Substitutions in a nanobody directed at a Frankiaceae antibiotic biosynthesis monooxygenase

The starting design is a 118-residue nanobody that lies across a helical surface and an adjoining loop of an antibiotic biosynthesis monooxygenase from Frankiaceae.

Target sequence: MVVVTRLRVPPGDAGTFRERAERALAVLAGERGYRWARLGRAVDDPELWMITSEWDGVGAWRRALSAFDVRMELTPLMAYAVDEPGAFEVLLAHDAAGGPARRGGSDLAADAATAAPGGGPSR

Starting design: EVQLVESGGGVVQPGRSLRLSCAASGFTISSYSMHWVRQAPGKGLEWIGEIDTDGSTGYNPSLKSLVTISRDDSTNTLYLQMNSLRAEDTAIYYCARFDKERTPAFYWGKGTLVTVSS

Structure prediction before any mutation:
Amino acid sequence: MVVVTRLRVPPGDAGTFRERAERALAVLAGERGYRWARLGRAVDDPELWMITSEWDGVGAWRRALSAFDVRMELTPLMAYAVDEPGAFEVLLAHDAAGGPARRGGSDLAADAATAAPGGGPSR
Amino acid sequence: EVQLVESGGGVVQPGRSLRLSCAASGFTISSYSMHWVRQAPGKGLEWIGEIDTDGSTGYNPSLKSLVTISRDDSTNTLYLQMNSLRAEDTAIYYCARFDKERTPAFYWGKGTLVTVSS
């Protein structure tokens, strides 16, 4: 699953925001189920930033948010976040290396209340 | 409707103590992890700490001896107690609700300004 957070950062805050974001991404990278992250800024709007990350599933992302180090480093950044949906299931993934497309299941069914399809083999 | 309204800010002399309040409406404060964050002029945002649903607290190690977070479930209000205030504590102070089942997970108040000046 992919998390996309757009953030509106005043120009005077940009330097300190970037430093905080680098620390937050380093802490996220230590969490189970982390795959990658990107910090970006809109090419046409210097106040608009983006943090995006990929996780094994919604559960992994939600557990990462419960970690003390993550809350400490990430919470201040989220004060700039645009209030919009930011968690996305990945239904299809392609990469430039020509690897096989990766198809994802529905991350909306991460808990029992959403009737997750394919309740896995007995283990 | 979820609302968070901070209050108790203002001008205060160095060495004094100050308690900030965050009045919550639209949800039960004890059902969520609640946070305090601040931003000093020309500085980045700094996490102060949190109080979790079970009442346990966690603090930024650099501020741990200077601050205390508490809540009053009967008035649905979060508090930040700050002691021995210094000029470097001048900042806008924000409260936030953490909901791990949302993305973005935080709902923010509008902040209250504290100015520490003689």
């Amino acid at each position: 699953m992919v998390v996309v957070t757009r953030l509106r950062v005043p120009p005077g805050d940009a330097g300190t925001f970037r430093e905080r974001a680098e620390r937050a991404l380093a802490v996220l990278a230590g969490e189970r189920g982390y795959r990658w992250a990107r910090l970006g800024r809109a090419v046409d709007d210097p106040e608009l930033w983006m943090i995006t990350s990929e996780w094994d599933g919604v559960g992994a992302w939600r557990r990462a948010l419960s970690a003390f180090d993550v809350r400490m480093e990430l919470t201040p950044l989220m004060a700039y976040a645009v209030d919009e949906p930011g968690a996305f299931e990945v239904l299809l993934a392609h990469d430039a290396a020509g690897g096989p497309a990766r198809r994802g299941g529905s991350d909306l069914a991460a808990d029992a209340a959403t009737a997750a399809p394919g309740g896995g083999p007995s283990r | 409707e979820v609302q968070l309204v901070e209050s108790g800010g203002g001008v205060v002399q160095p060495g004094r103590s100050l308690r900030l309040s965050c009045a919550a409406s639209g949800f039960t404060i004890s059902s969520y992890s609640m946070h305090w964050v601040r931003q000093a002029p020309g500085k980045g945002l700094e996490w102060i700490g949190e109080i979790d649903t079970d009442g346990s607290t966690g603090y930024n190690p650099s501020l741990k001896s200077l601050v205390t977070i508490s809540r009053d479930d009967s008035t649905n209000t979060l508090y930040l107690q700050m002691n021995s205030l210094r000029a470097e504590d001048t900042a806008i102070y924000y409260c936030a609700r953490f909901d791990k089942e949302r993305t973005p997970a935080f709902y923010w108040g509008k902040g209250t300004l504290v100015t520490v000046s003689s």

The binder's framework forms much of the interface. Its Leu45, Trp47 and Trp108, with Phe106 of CDR3, cover a largely hydrophobic patch comprising target Phe68, Met72, Thr75, Pro76, Met78, Ala79 and Tyr80. Binder Ser33, His35, Glu50 and Phe98 surround target Arg71, while CDR3 extends to target Arg62 and the loop residues Gly86 and Ala87.

All structures and effects on binding are computed rather than measured. Numbering is sequential along each chain and follows no antibody scheme. Each candidate carries substitutions in the binder and is compared with its parent, the best design so far.

(1) The first candidate combines p.Lys100Tyr and p.Pro104Thr in CDR3. Lys100 makes a backbone hydrogen bond to target Arg62, and Pro104 grazes target Val82, Asp83 and Glu84. Predicted binding is unchanged, and the parent stays. In a shifted pose, Tyr100 rests on target Leu65 and Thr104 hydrogen-bonds to the backbone of target Glu84, gains perhaps offset by lost contacts with target Arg71 and Gly86.

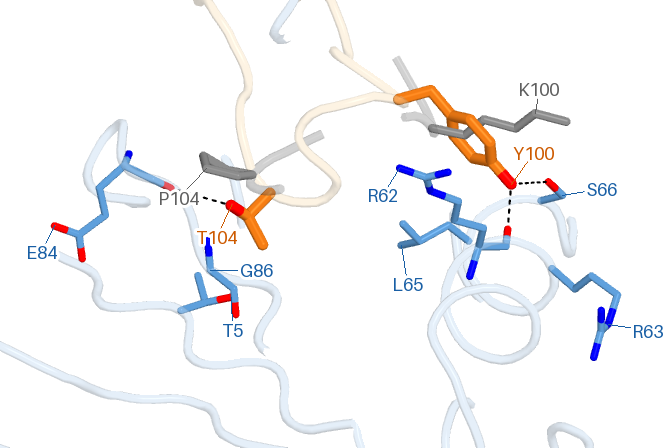
The p.Lys100Tyr and p.Pro104Thr sites near target Arg62, Leu65 and Glu84, with old side chains gray, new ones orange and target residues blue. Dashes in these pictures mark polar contacts in a single prediction; the description keeps to bonds found in a majority of the models.

(2) Next, p.Pro104Arg alone replaces the proline at the edge of the target loop. It is predicted to be tolerated, without benefit, and is not kept. Arg104 forms a salt bridge with target Asp83, but binder Thr103 loses its hydrogen bond to target Trp61 and its packing against Gly86, which may cancel the gain.

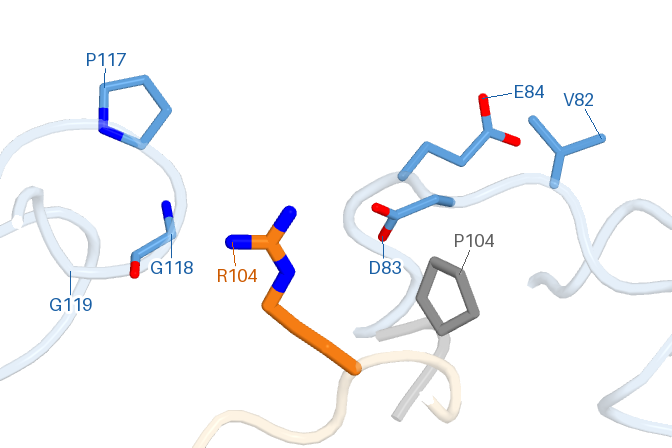
The p.Pro104Arg site with target Val82, Asp83 and Glu84.

(3) This candidate pairs p.Tyr59Leu in CDR2 with p.Lys100Glu. Tyr59 only brushes target Phe68, while Lys100 has its backbone bond to target Arg62. Predicted binding is improved, and the candidate becomes the parent. Both new residues keep the old contacts, and binder Thr103 loses its bond to target Trp61, so the contacts do not explain the improvement.

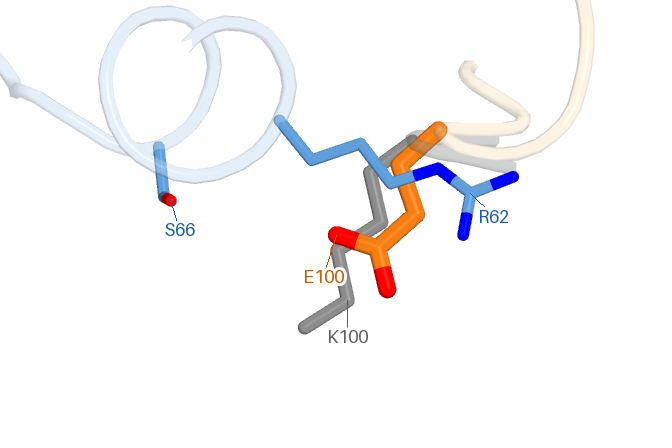
The p.Lys100Glu site with target Arg62 and Ser66.

(4) Here p.Glu50Asn replaces a CDR2 residue salt-bridged to target Arg71, and p.Thr103Gly a CDR3 residue that lies against target Gly86 and Ala87, bonded backbone to backbone with the former. Predicted affinity falls, and neither is retained. Asn50 still touches the arginine but cannot pair with its charge, and Gly103 leaves the loop. Either loss could be responsible.

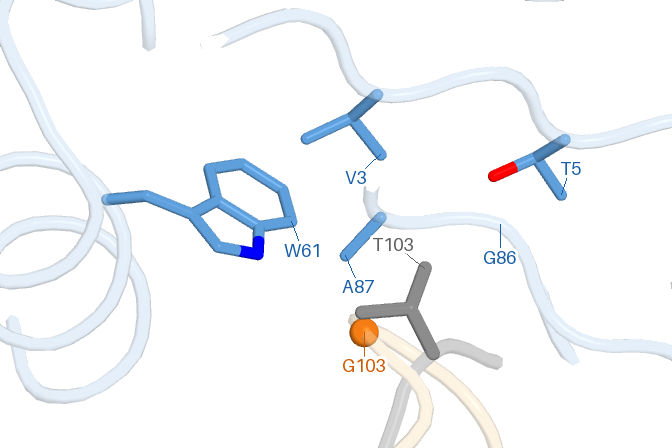
The p.Thr103Gly site with target Trp61, Gly86 and Ala87.

(5) The same salt-bridging glutamate and loop-facing threonine undergo p.Glu50Trp and p.Thr103Gln. The pair is predicted to be severely damaging, so the parent stands. Trp50 contacts target Arg71 and Gln103 contacts target Gly86 and Ala87, but the salt bridge and backbone bond are gone. Packing alone seems a poor replacement for these polar interactions.

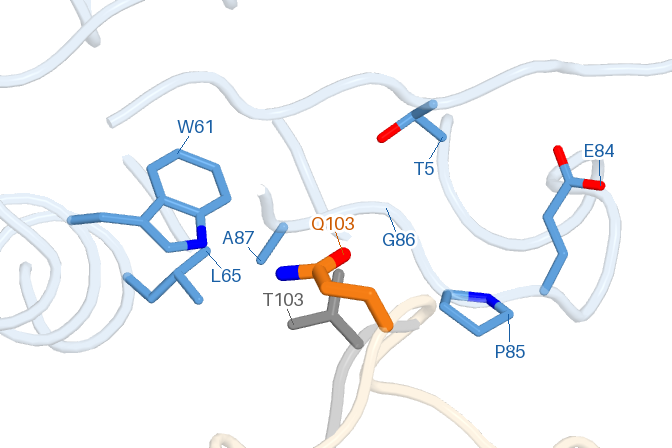
The p.Thr103Gln site with target Trp61, Gly86 and Ala87, the old binder superimposed on the new pose.

(6) Within CDR2, p.Asp52Asn accompanies p.Leu59Trp. In the parent, Asp52 also forms a salt bridge with target Arg71, and Leu59 skims target Phe68. Predicted binding is reduced, and the pair is dropped. Trp59 remains peripheral, whereas Asn52 scarcely reaches the arginine, making the lost charge the likelier cause.

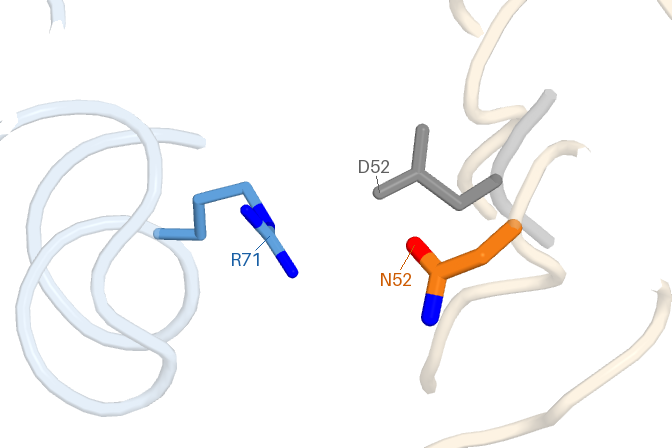
The p.Asp52Asn site with target Arg71.

(7) The substitution p.Glu100Lys restores lysine at the position backbone-bonded to target Arg62, while p.Ala105Asn replaces a CDR3 residue with no stable target contact. Predicted affinity rises, and both are carried forward. Lys100 keeps the backbone bond, Asn105 lightly touches target Trp61 and Leu65, and binder Thr103 gains hydrogen bonds to the backbone of target Gly86 and Ala87. The asparagine may help position CDR3, although its effect is not isolated.

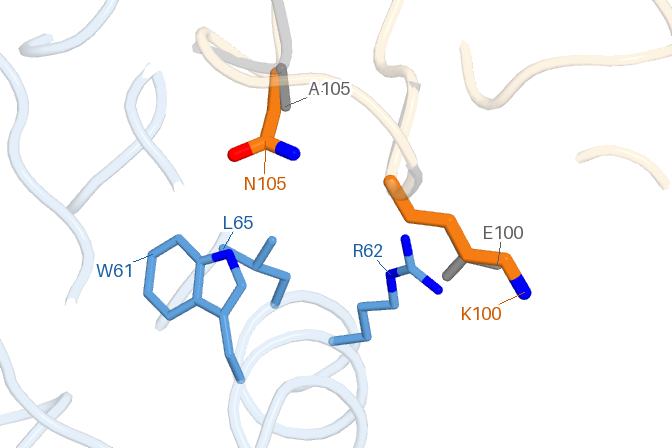
The p.Glu100Lys and p.Ala105Asn sites with target Trp61, Arg62 and Leu65.

(8) This candidate joins p.Thr103Gly, at the threonine bonded to the target loop, with p.Asn105Leu, at the asparagine beside target Trp61 and Leu65. The combination is predicted to be damaging and is set aside. Gly103 loses the loop bonds, Leu105 only grazes target Val82 to Glu84, and binder Pro104 no longer rests on target Asp83 and Glu84. Removal of the threonine hydroxyl plausibly contributes.

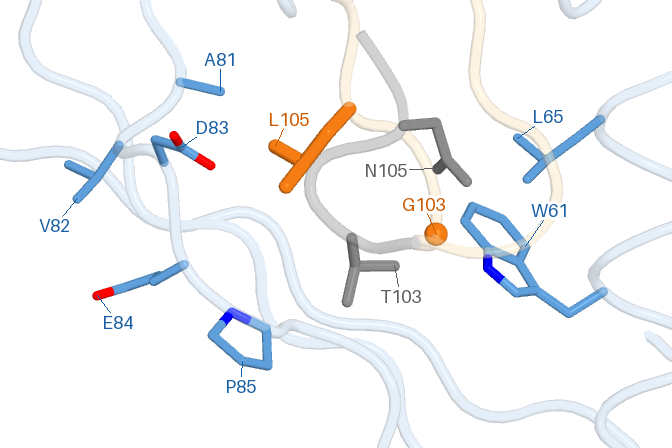
The p.Thr103Gly and p.Asn105Leu sites with target Trp61, Leu65 and Val82 to Glu84.

(9) With p.Glu101Tyr, an aromatic residue replaces a CDR3 glutamate that lies against target Arg62. Predicted binding is unchanged, as is the parent. Tyr101 lies against the same arginine, suggesting that this contact needs no negative charge.

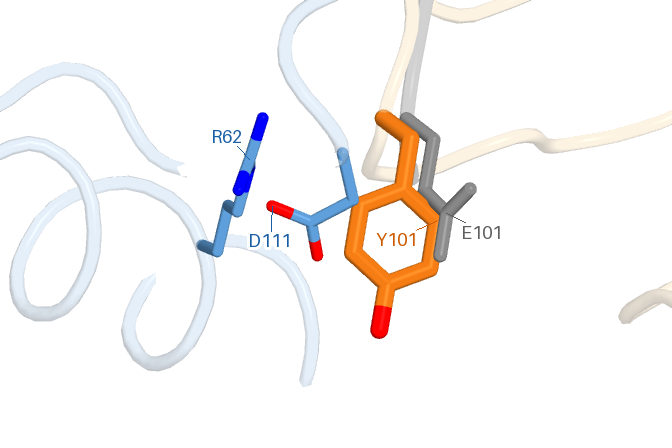
The p.Glu101Tyr site with target Arg62 and Asp111.

(10) The single substitution p.Asn105Lys places a charge where asparagine lightly contacts target Trp61 and Leu65. Predicted affinity falls, and asparagine stays. Lys105 forms a salt bridge with target Asp83, but binder Thr103 loses target Gly86 and binder Phe98 loses target Arg71. Reaching the aspartate may pull CDR3 away from more useful contacts.

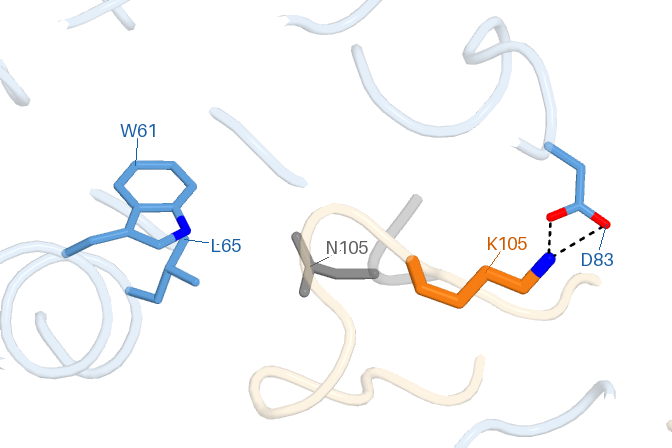
The p.Asn105Lys site with target Trp61, Leu65 and Asp83.

(11) In CDR3, p.Phe98Leu replaces a ring that sits against target Leu65 and Arg71. It is predicted to be advantageous and enters the parent. Leu98 retains the arginine contact, though binder Ser33 loses its bond there. Binder Lys100 trades its backbone bond for packing against target Arg62 and Leu65 and a hydrogen bond to Ser66. The smaller leucine probably lets CDR3 settle against this helix.

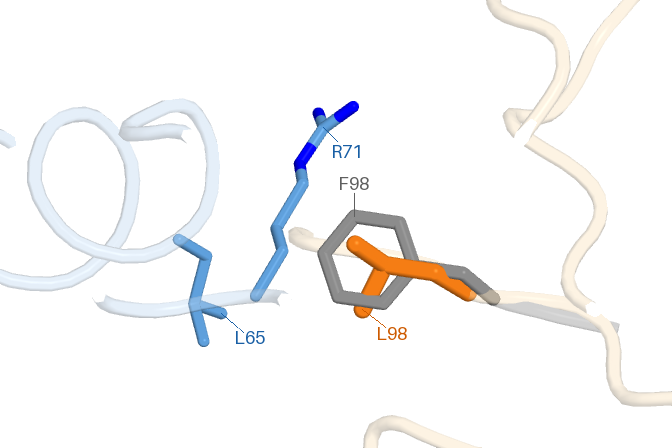
The p.Phe98Leu site with target Leu65 and Arg71.

(12) Both p.Leu98Val and p.Thr103Ser trim a side chain, the first contacting target Arg71 and the second target Gly86 and Ala87. Predicted binding is greatly reduced, and neither is adopted. The pose shifts, Val98 has no stable contact, and Ser103 keeps only the bond to target Gly86. Valine may be too short, and serine lacks a methyl group that may seat the hydroxyl.

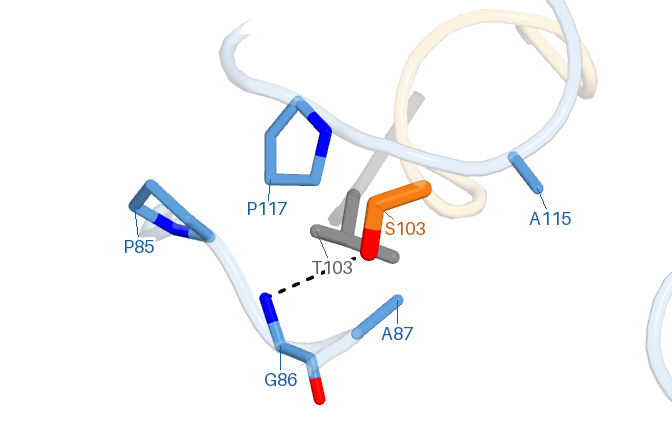
The p.Thr103Ser site with target Pro85, Gly86 and Ala87.

(13) Here p.Gly58Trp enlarges a CDR2 residue in marginal contact with target Phe68, while p.Thr103Glu replaces the loop-bonded threonine. Predicted affinity falls sharply, leaving the parent in place. Trp58 packs against the phenylalanine, but Glu103 loses the loop bonds, possibly because a carboxylate cannot donate a hydrogen bond as a hydroxyl does.

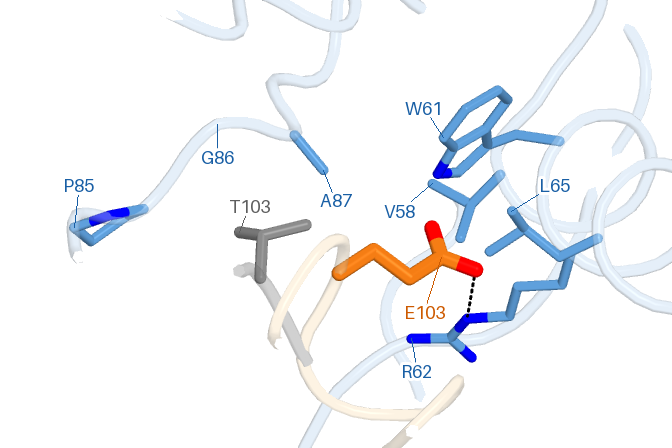
The p.Thr103Glu site with target Trp61, Leu65, Gly86 and Ala87.

(14) The same glycine near target Phe68 and threonine on the target loop undergo p.Gly58Tyr and p.Thr103Met. This candidate is predicted to be severely damaging and is discarded. Tyr58 meets the phenylalanine, but Met103 leaves the loop, the pose moves, and binder His35 and Leu98 lose target Arg71. Added bulk at either site could displace the binder.

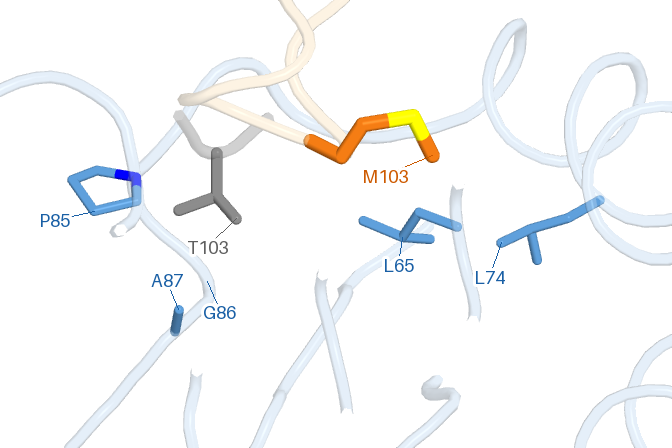
The p.Thr103Met site with target Leu65, Gly86 and Ala87.

(15) The substitution p.Gly58Ser, beside target Phe68, accompanies p.Phe106Leu, at a ring spanning target Thr75 and Met78. Predicted binding is greatly reduced, and the parent is retained. Ser58 contacts target Phe68, Leu106 keeps only target Met78, and binder His35, Asp52 and Leu98 all disengage from target Arg71. Either the lost ring or a side chain at binder position 58 could disturb this cluster.

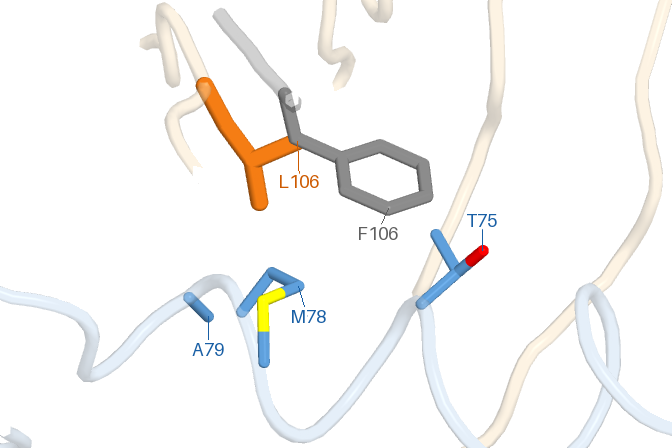
The p.Phe106Leu site with target Thr75, Met78 and Ala79.

The best design overall is candidate 11, which differs from the start by p.Tyr59Leu, p.Phe98Leu and p.Ala105Asn. Its predicted binding is greatly improved over the start, and its interface is modelled with confidence.

Final design: EVQLVESGGGVVQPGRSLRLSCAASGFTISSYSMHWVRQAPGKGLEWIGEIDTDGSTGLNPSLKSLVTISRDDSTNTLYLQMNSLRAEDTAIYYCARLDKERTPNFYWGKGTLVTVSS

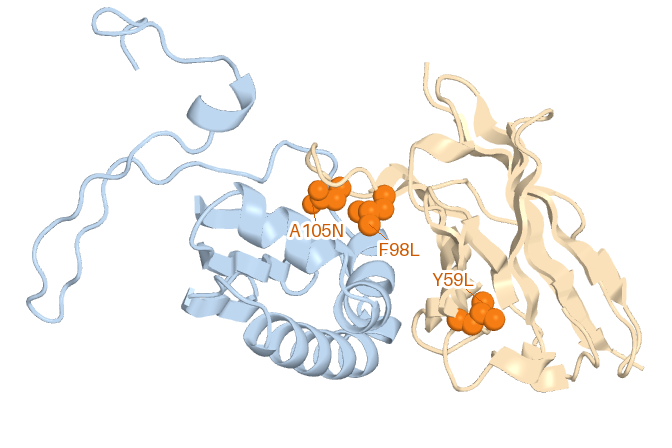
The final complex, with the target pale blue, the binder pale orange and side chains that differ from the start as orange spheres.

The predictions favor a binder that surrounds target Arg71 with carboxylates at positions 50 and 52, supported by His35 and by leucine rather than phenylalanine at 98. They also favor binder Thr103, bonded to the backbone of target Gly86 and Ala87, with asparagine nearby at 105. Every candidate replacing that threonine has lower predicted affinity, although each carries a second substitution. Binder Leu45, Trp47, Phe106 and Trp108 cover the hydrophobic patch, but of these only Phe106 is varied. Binder positions 100, 101 and 104 appear more permissive.

The predictions argue against neutralizing the paired carboxylates, shrinking binder Phe106 or enlarging binder Gly58, with the caution that none of these changes is tested alone. They also give no reward for new contacts with target Asp83 or Phe68 when these come at the expense of the hold on target Arg71 or on the Gly86 and Ala87 loop.